# Side-chain replacements in a nanobody against a SpoIIAA-like protein

The nanobody covered a largely helical surface of a SpoIIAA-like protein from Ohtaekwangia, where valine, isoleucine and tyrosine side chains lay among glutamates and lysines. All structures and outcomes described here were computed by a model, and none was measured in an experiment.

Target: MIDFIRDYVKIIHNAQAACLEVTFKGFVSYDELVEAVEYEIKLIQHYKLKKCLINLRDMRVYPEGGEEYIKAVWFPGVIKSGIRATAFIVPDDLFGKMSMQEAHSYTLESEVMNYDHFNDQDTAMKWLESVTMAMSSSI

Starting nanobody: QVQLVESGGGLVQAGGSLRLSCAASGFTLSTYSSYWYRQAPGKEREWVAAIIWLVDLIEYADSVKGRFTISRDNAKNTVYLQMNSLKPEDTAVYYCYVISDGTYWGQGTQVTVSA

Numbering is sequential along each chain and follows no antibody scheme. Each mutant was made from the best design at that point, called the parent, and compared with it.

## 1. Leucine 54 to tyrosine, glutamate 59 to aspartate

This double mutant in CDR2 was predicted to bind more weakly than its parent, the starting design. Leu54 had rested against target Ile41 and Lys42, with a backbone hydrogen bond to Gln45, while Glu59 had touched target Ala72. The mutant could not be placed reliably, and the effects of the bulkier tyrosine and shorter aspartate could not be separated.

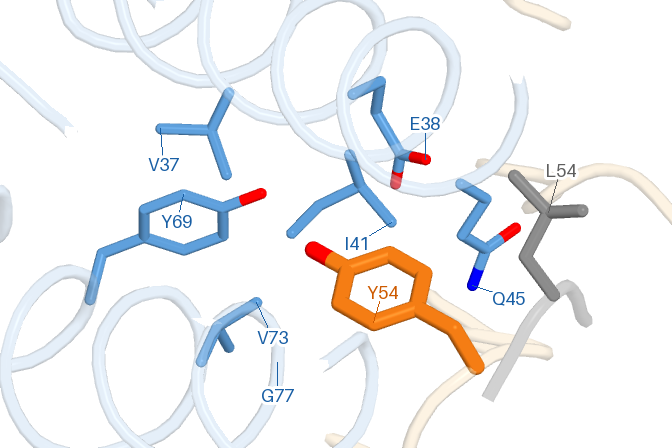
Leucine 54 (gray) to tyrosine (orange), with target residues in blue, including Glu38, Ile41 and Gln45. Here and below, any dashes link polar atoms that lie close in one sampled model; the text goes by what most predictions agree on, which may be fewer bonds.

## 2. Threonine 103 to lysine

Lysine at this CDR3 position strengthened the modelled interaction and was carried forward. Threonine had only grazed target Glu35, whereas lysine lay against it and formed a salt bridge. Its longer reach and positive charge probably suited this acidic part of the surface.

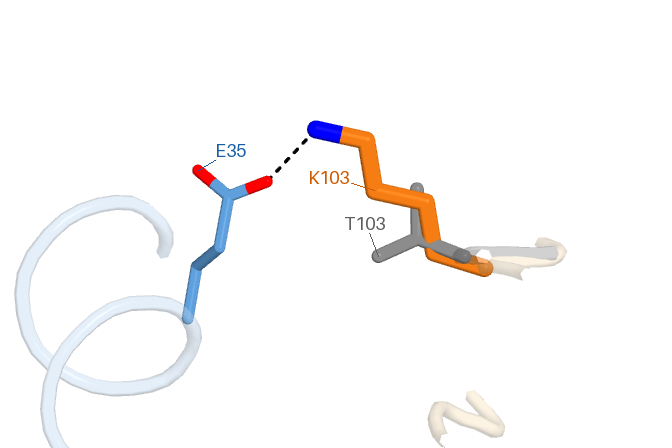
Threonine 103 to lysine, beside target Glu35.

## 3. Isoleucine 52 to methionine

The methionine mutant was expected to be a much weaker binder. In the parent, Ile52 of CDR2 made a hydrophobic contact with target Val73, but the mutant had no dependable binding pose. Methionine is also hydrophobic, which suggested that the compact, branched shape of isoleucine mattered.

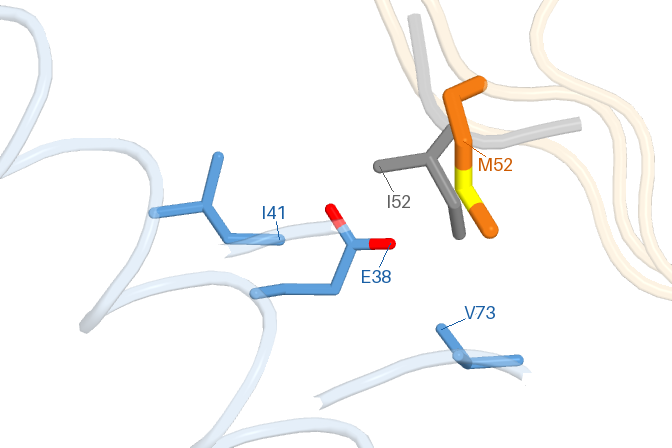
Isoleucine 52 to methionine, overlaid on the parent's pose, with target Glu38, Ile41 and Val73.

## 4. Tyrosine 35 to isoleucine

The calculation strongly disfavored this CDR1 replacement. Tyr35 had nestled against target Val34, Glu38 and Tyr69 and hydrogen-bonded to the latter two. Isoleucine offers neither a ring nor a hydroxyl, which may explain why the nanobody's placement became uncertain.

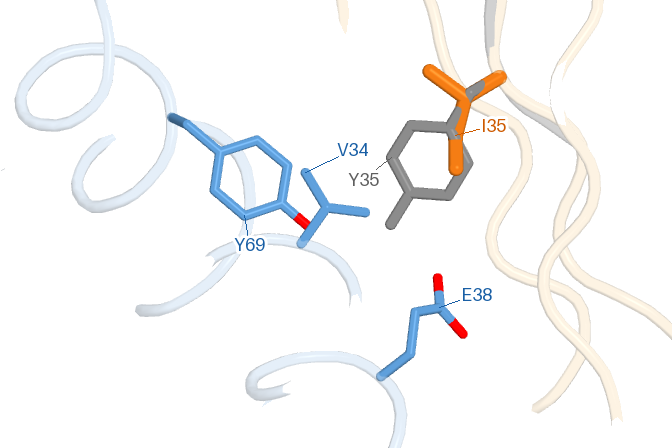
Tyrosine 35 to isoleucine, overlaid on the parent's pose, with target Val34, Glu38 and Tyr69.

## 5. Tryptophan 53 to tyrosine

This CDR2 mutant was predicted to bind more tightly and became the parent. Neither side chain touched the target consistently, so the contacts did not explain the gain.

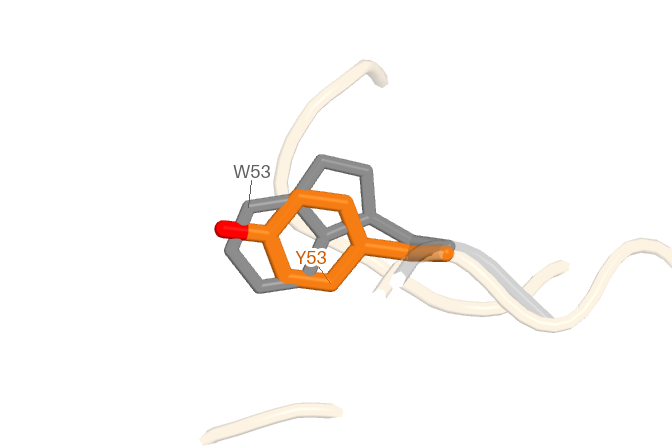
Tryptophan 53 to tyrosine, with no target residue near enough to be drawn.

## 6. Isoleucine 52 to tyrosine

With tyrosine at position 52, the modelled interaction became much weaker. No clear pose emerged, and the ring was perhaps too large for the space isoleucine had occupied beside target Val73. Together with the methionine result, this pointed to a site sensitive to shape.

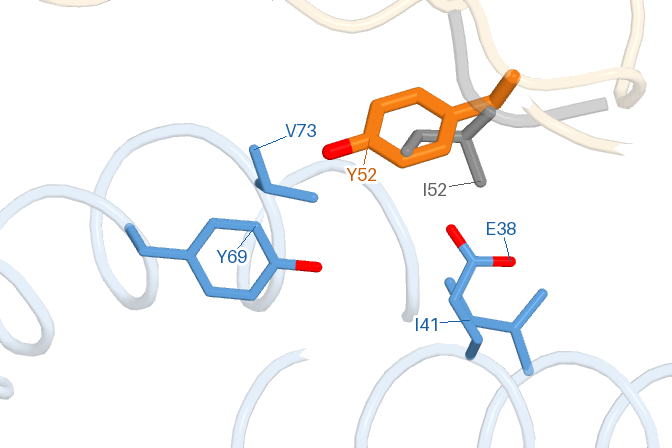
Isoleucine 52 to tyrosine, overlaid on the parent's pose, with target Glu38, Ile41, Tyr69 and Val73.

## 7. Valine 55 to aspartate, aspartate 101 to proline

The pair was heavily disfavored by the calculation. Val55 had contacted target Lys80 and Ser81, with a backbone hydrogen bond to Lys80, and Asp101 had formed a salt bridge with target Lys42. The mutant's pose was unresolved. A charge at a packed position, the missing salt bridge or proline's restriction of CDR3 could each have contributed.

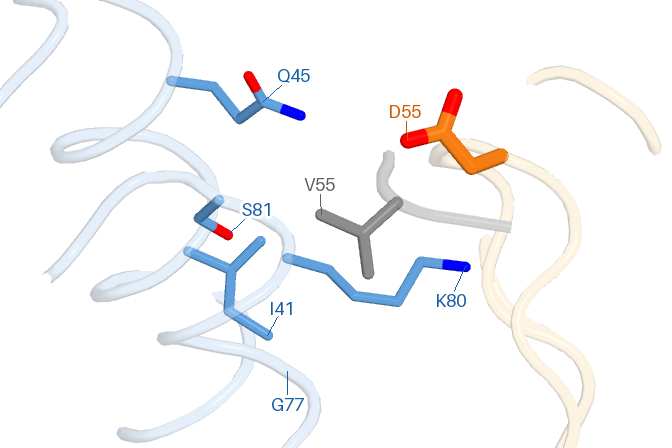
Valine 55 to aspartate, overlaid on the parent's pose, near target Ile41, Lys80 and Ser81.

## 8. Tyrosine 97 to threonine, serine 100 to glycine, glycine 102 to aspartate

This CDR3 mutant was expected to be a stronger binder, and all three replacements were kept. Gly100 made a backbone hydrogen bond to target Lys42, which serine had only brushed in the parent. Thr97 lost tyrosine's marginal contact with target Val34, and position 102 had no steady partner before or after. Elsewhere, binder Trp47 lost contact with target Tyr69, as did binder Ile99 with target Glu35. Glycine's flexibility may have helped the loop approach Lys42, but no replacement was tested alone.

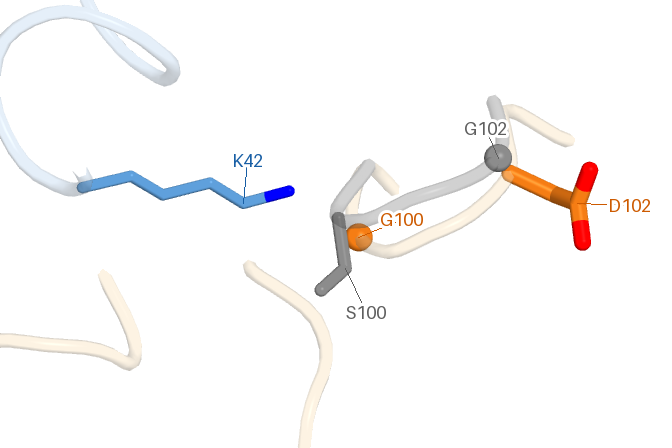
Serine 100 to glycine and glycine 102 to aspartate, with target Lys42.

## 9. Tyrosine 35 to tryptophan

The tryptophan mutant was predicted to bind far more weakly, and its pose was unreliable. An aromatic ring alone was apparently insufficient. The larger indole probably could not reproduce tyrosine's fit against target Val34 or its hydrogen bonds to Glu38 and Tyr69.

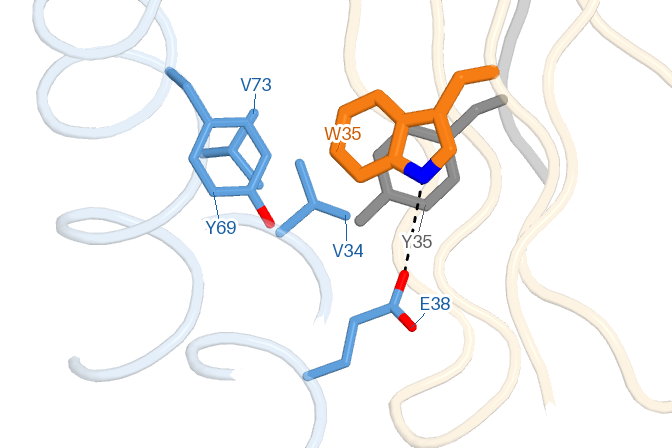
Tyrosine 35 to tryptophan, with target Val34, Glu38, Tyr69 and Val73.

## 10. Serine 33 to lysine, leucine 54 to threonine, glycine 100 to arginine

These replacements greatly weakened the modelled interaction and left no convincing pose. Ser33 had hydrogen-bonded to target Glu38, Leu54 had covered target Ile41 and Lys42, and Gly100 had made its backbone bond to Lys42. Long cationic side chains may have crowded the interface or repelled Lys42, and threonine offered less hydrophobic surface, but their separate effects were unknown.

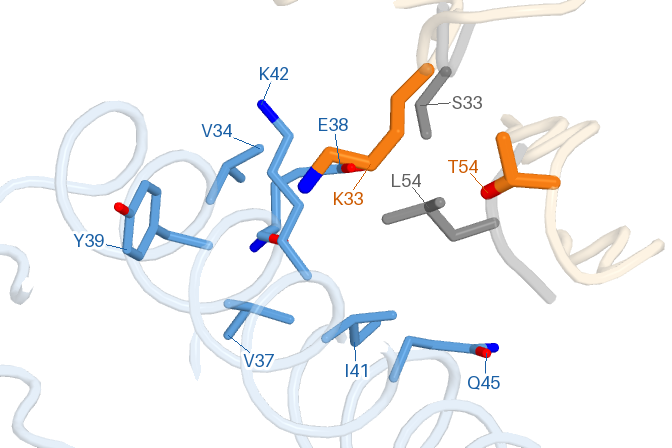
Leucine 54 to threonine and serine 33 to lysine, overlaid on the parent's pose, near target Glu38, Ile41 and Lys42.

## 11. Tyrosine 35 to serine, glycine 100 to alanine

A much weaker binder was expected from this combination, which could not be positioned with confidence. Serine was probably too short to reach tyrosine's partners, target Glu38 and Tyr69. That agreed with the earlier results at position 35, although alanine might also have disturbed the backbone bond to target Lys42.

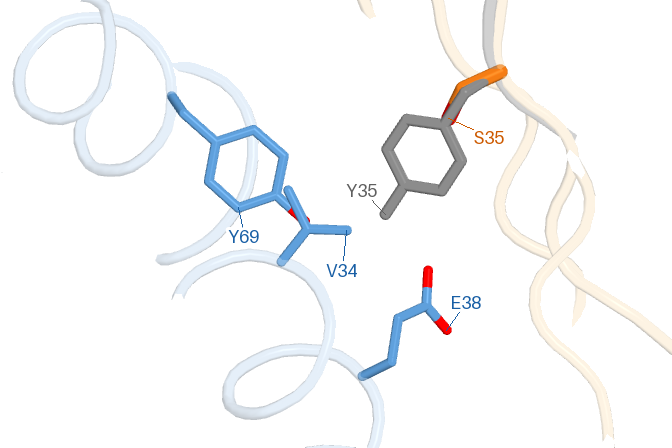
Tyrosine 35 to serine, overlaid on the parent's pose, with target Val34, Glu38 and Tyr69.

## 12. Threonine 31 to aspartate, leucine 54 to valine

The calculation favored this mutant, which became the parent. Binder position 31 made no lasting target contact in either form. Val54 lay against target Ile41, Lys42 and Gln45, though without leucine's backbone hydrogen bond to Gln45.

Binder Ile52, Val55 and Ile99 gained contacts with target Glu38, Ile41 and Glu35, respectively, while binder Trp47 and Leu57 lost theirs with target Tyr30 and Lys80. The smaller valine may have let the loops settle differently, but a contribution from the aspartate could not be excluded.

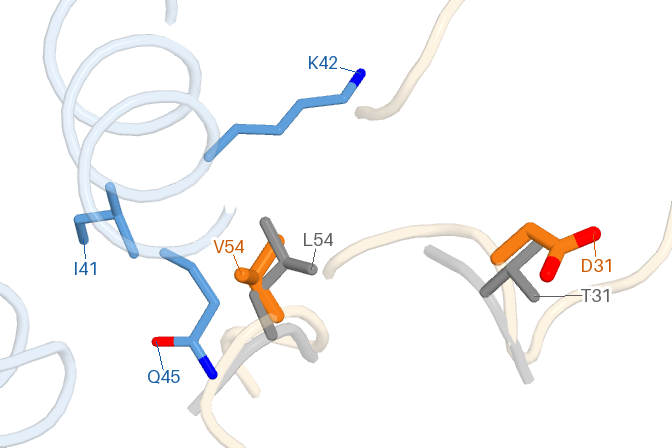
Leucine 54 to valine and threonine 31 to aspartate, with target Ile41, Lys42 and Gln45.

## 13. Serine 33 to asparagine

This CDR1 mutant was predicted to bind much more weakly. Serine had hydrogen-bonded to target Glu38, whereas asparagine gave no well-defined complex. Asparagine can also donate hydrogen bonds, so its size or geometry was the likelier difficulty.

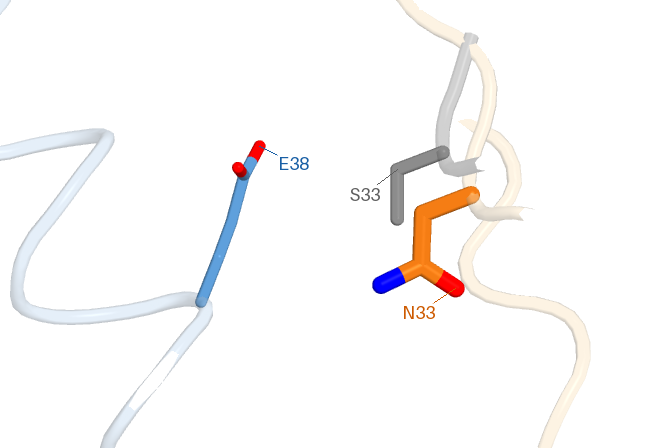
Serine 33 to asparagine, beside target Glu38.

## 14. Serine 33 to alanine, aspartate 101 to phenylalanine

The modelled interaction became far weaker with this pair, and the pose was uncertain. Alanine removed the hydroxyl that had bonded to target Glu38, and phenylalanine removed the charge paired with target Lys42. Either loss, or both, could have been responsible.

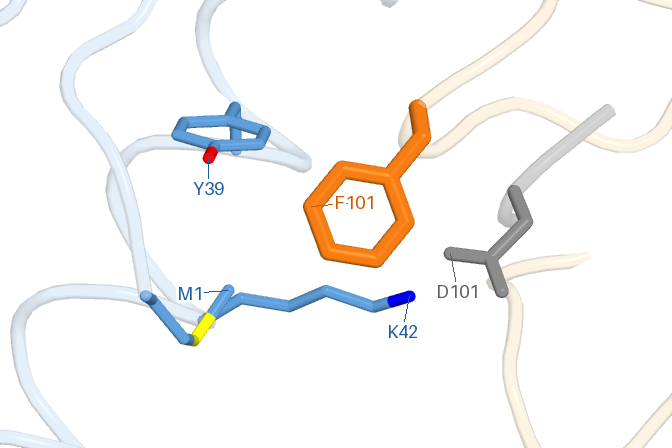
Aspartate 101 to phenylalanine, with target Met1, Tyr39 and Lys42.

## 15. Tyrosine 53 to phenylalanine

Phenylalanine was strongly disfavored by the calculation, and the parent was retained. Tyr53 had only skimmed target Lys42, and Phe53 had no consistent target contact. The hydroxyl appeared to matter, but the contacts did not show why.

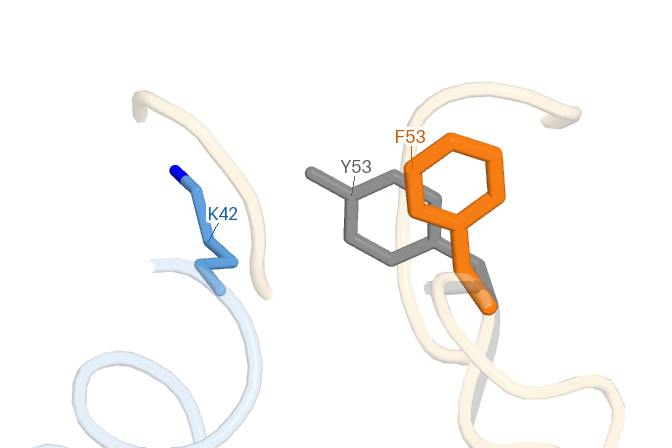
Tyrosine 53 to phenylalanine, with target Lys42.

## The resulting design and the target's preferences

Mutant 12 was the best design overall: QVQLVESGGGLVQAGGSLRLSCAASGFTLSDYSSYWYRQAPGKEREWVAAIIYVVDLIEYADSVKGRFTISRDNAKNTVYLQMNSLKPEDTAVYYCTVIGDDKYWGQGTQVTVSA

It carried Asp31, Tyr53, Val54, Thr97, Gly100, Asp102 and Lys103. Its interface was modelled with confidence, and it was predicted to bind far more tightly than the starting nanobody.

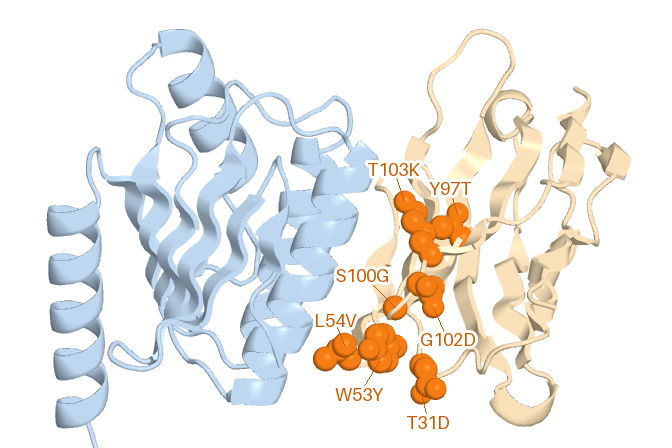
The final complex, with the target pale blue, the binder pale orange and side chains that differ from the start as orange spheres.

The predictions favored a binder that met target Glu38 with hydroxyl groups from a small serine at position 33 and a tyrosine at 35. Compact, branched hydrophobic residues at binder positions 52, 54 and 55 suited the surface around target Ile41 and Val73. An acidic residue at 101 paired with target Lys42, although it was only ever replaced alongside another position. In the framework, Tyr37 and Trp47 added packing and Arg45 formed a salt bridge with target Asp31, but none was varied.

The calculation also preferred tyrosine at 53, for unclear reasons, and lysine at 103, whose salt bridge with target Glu35 was not among the final design's steady contacts. The clearest things to avoid, on these predictions, were a longer or aromatic side chain at 52, a larger one at 33, any of the tested substitutes for Tyr35, and removal of the hydroxyl from Tyr53.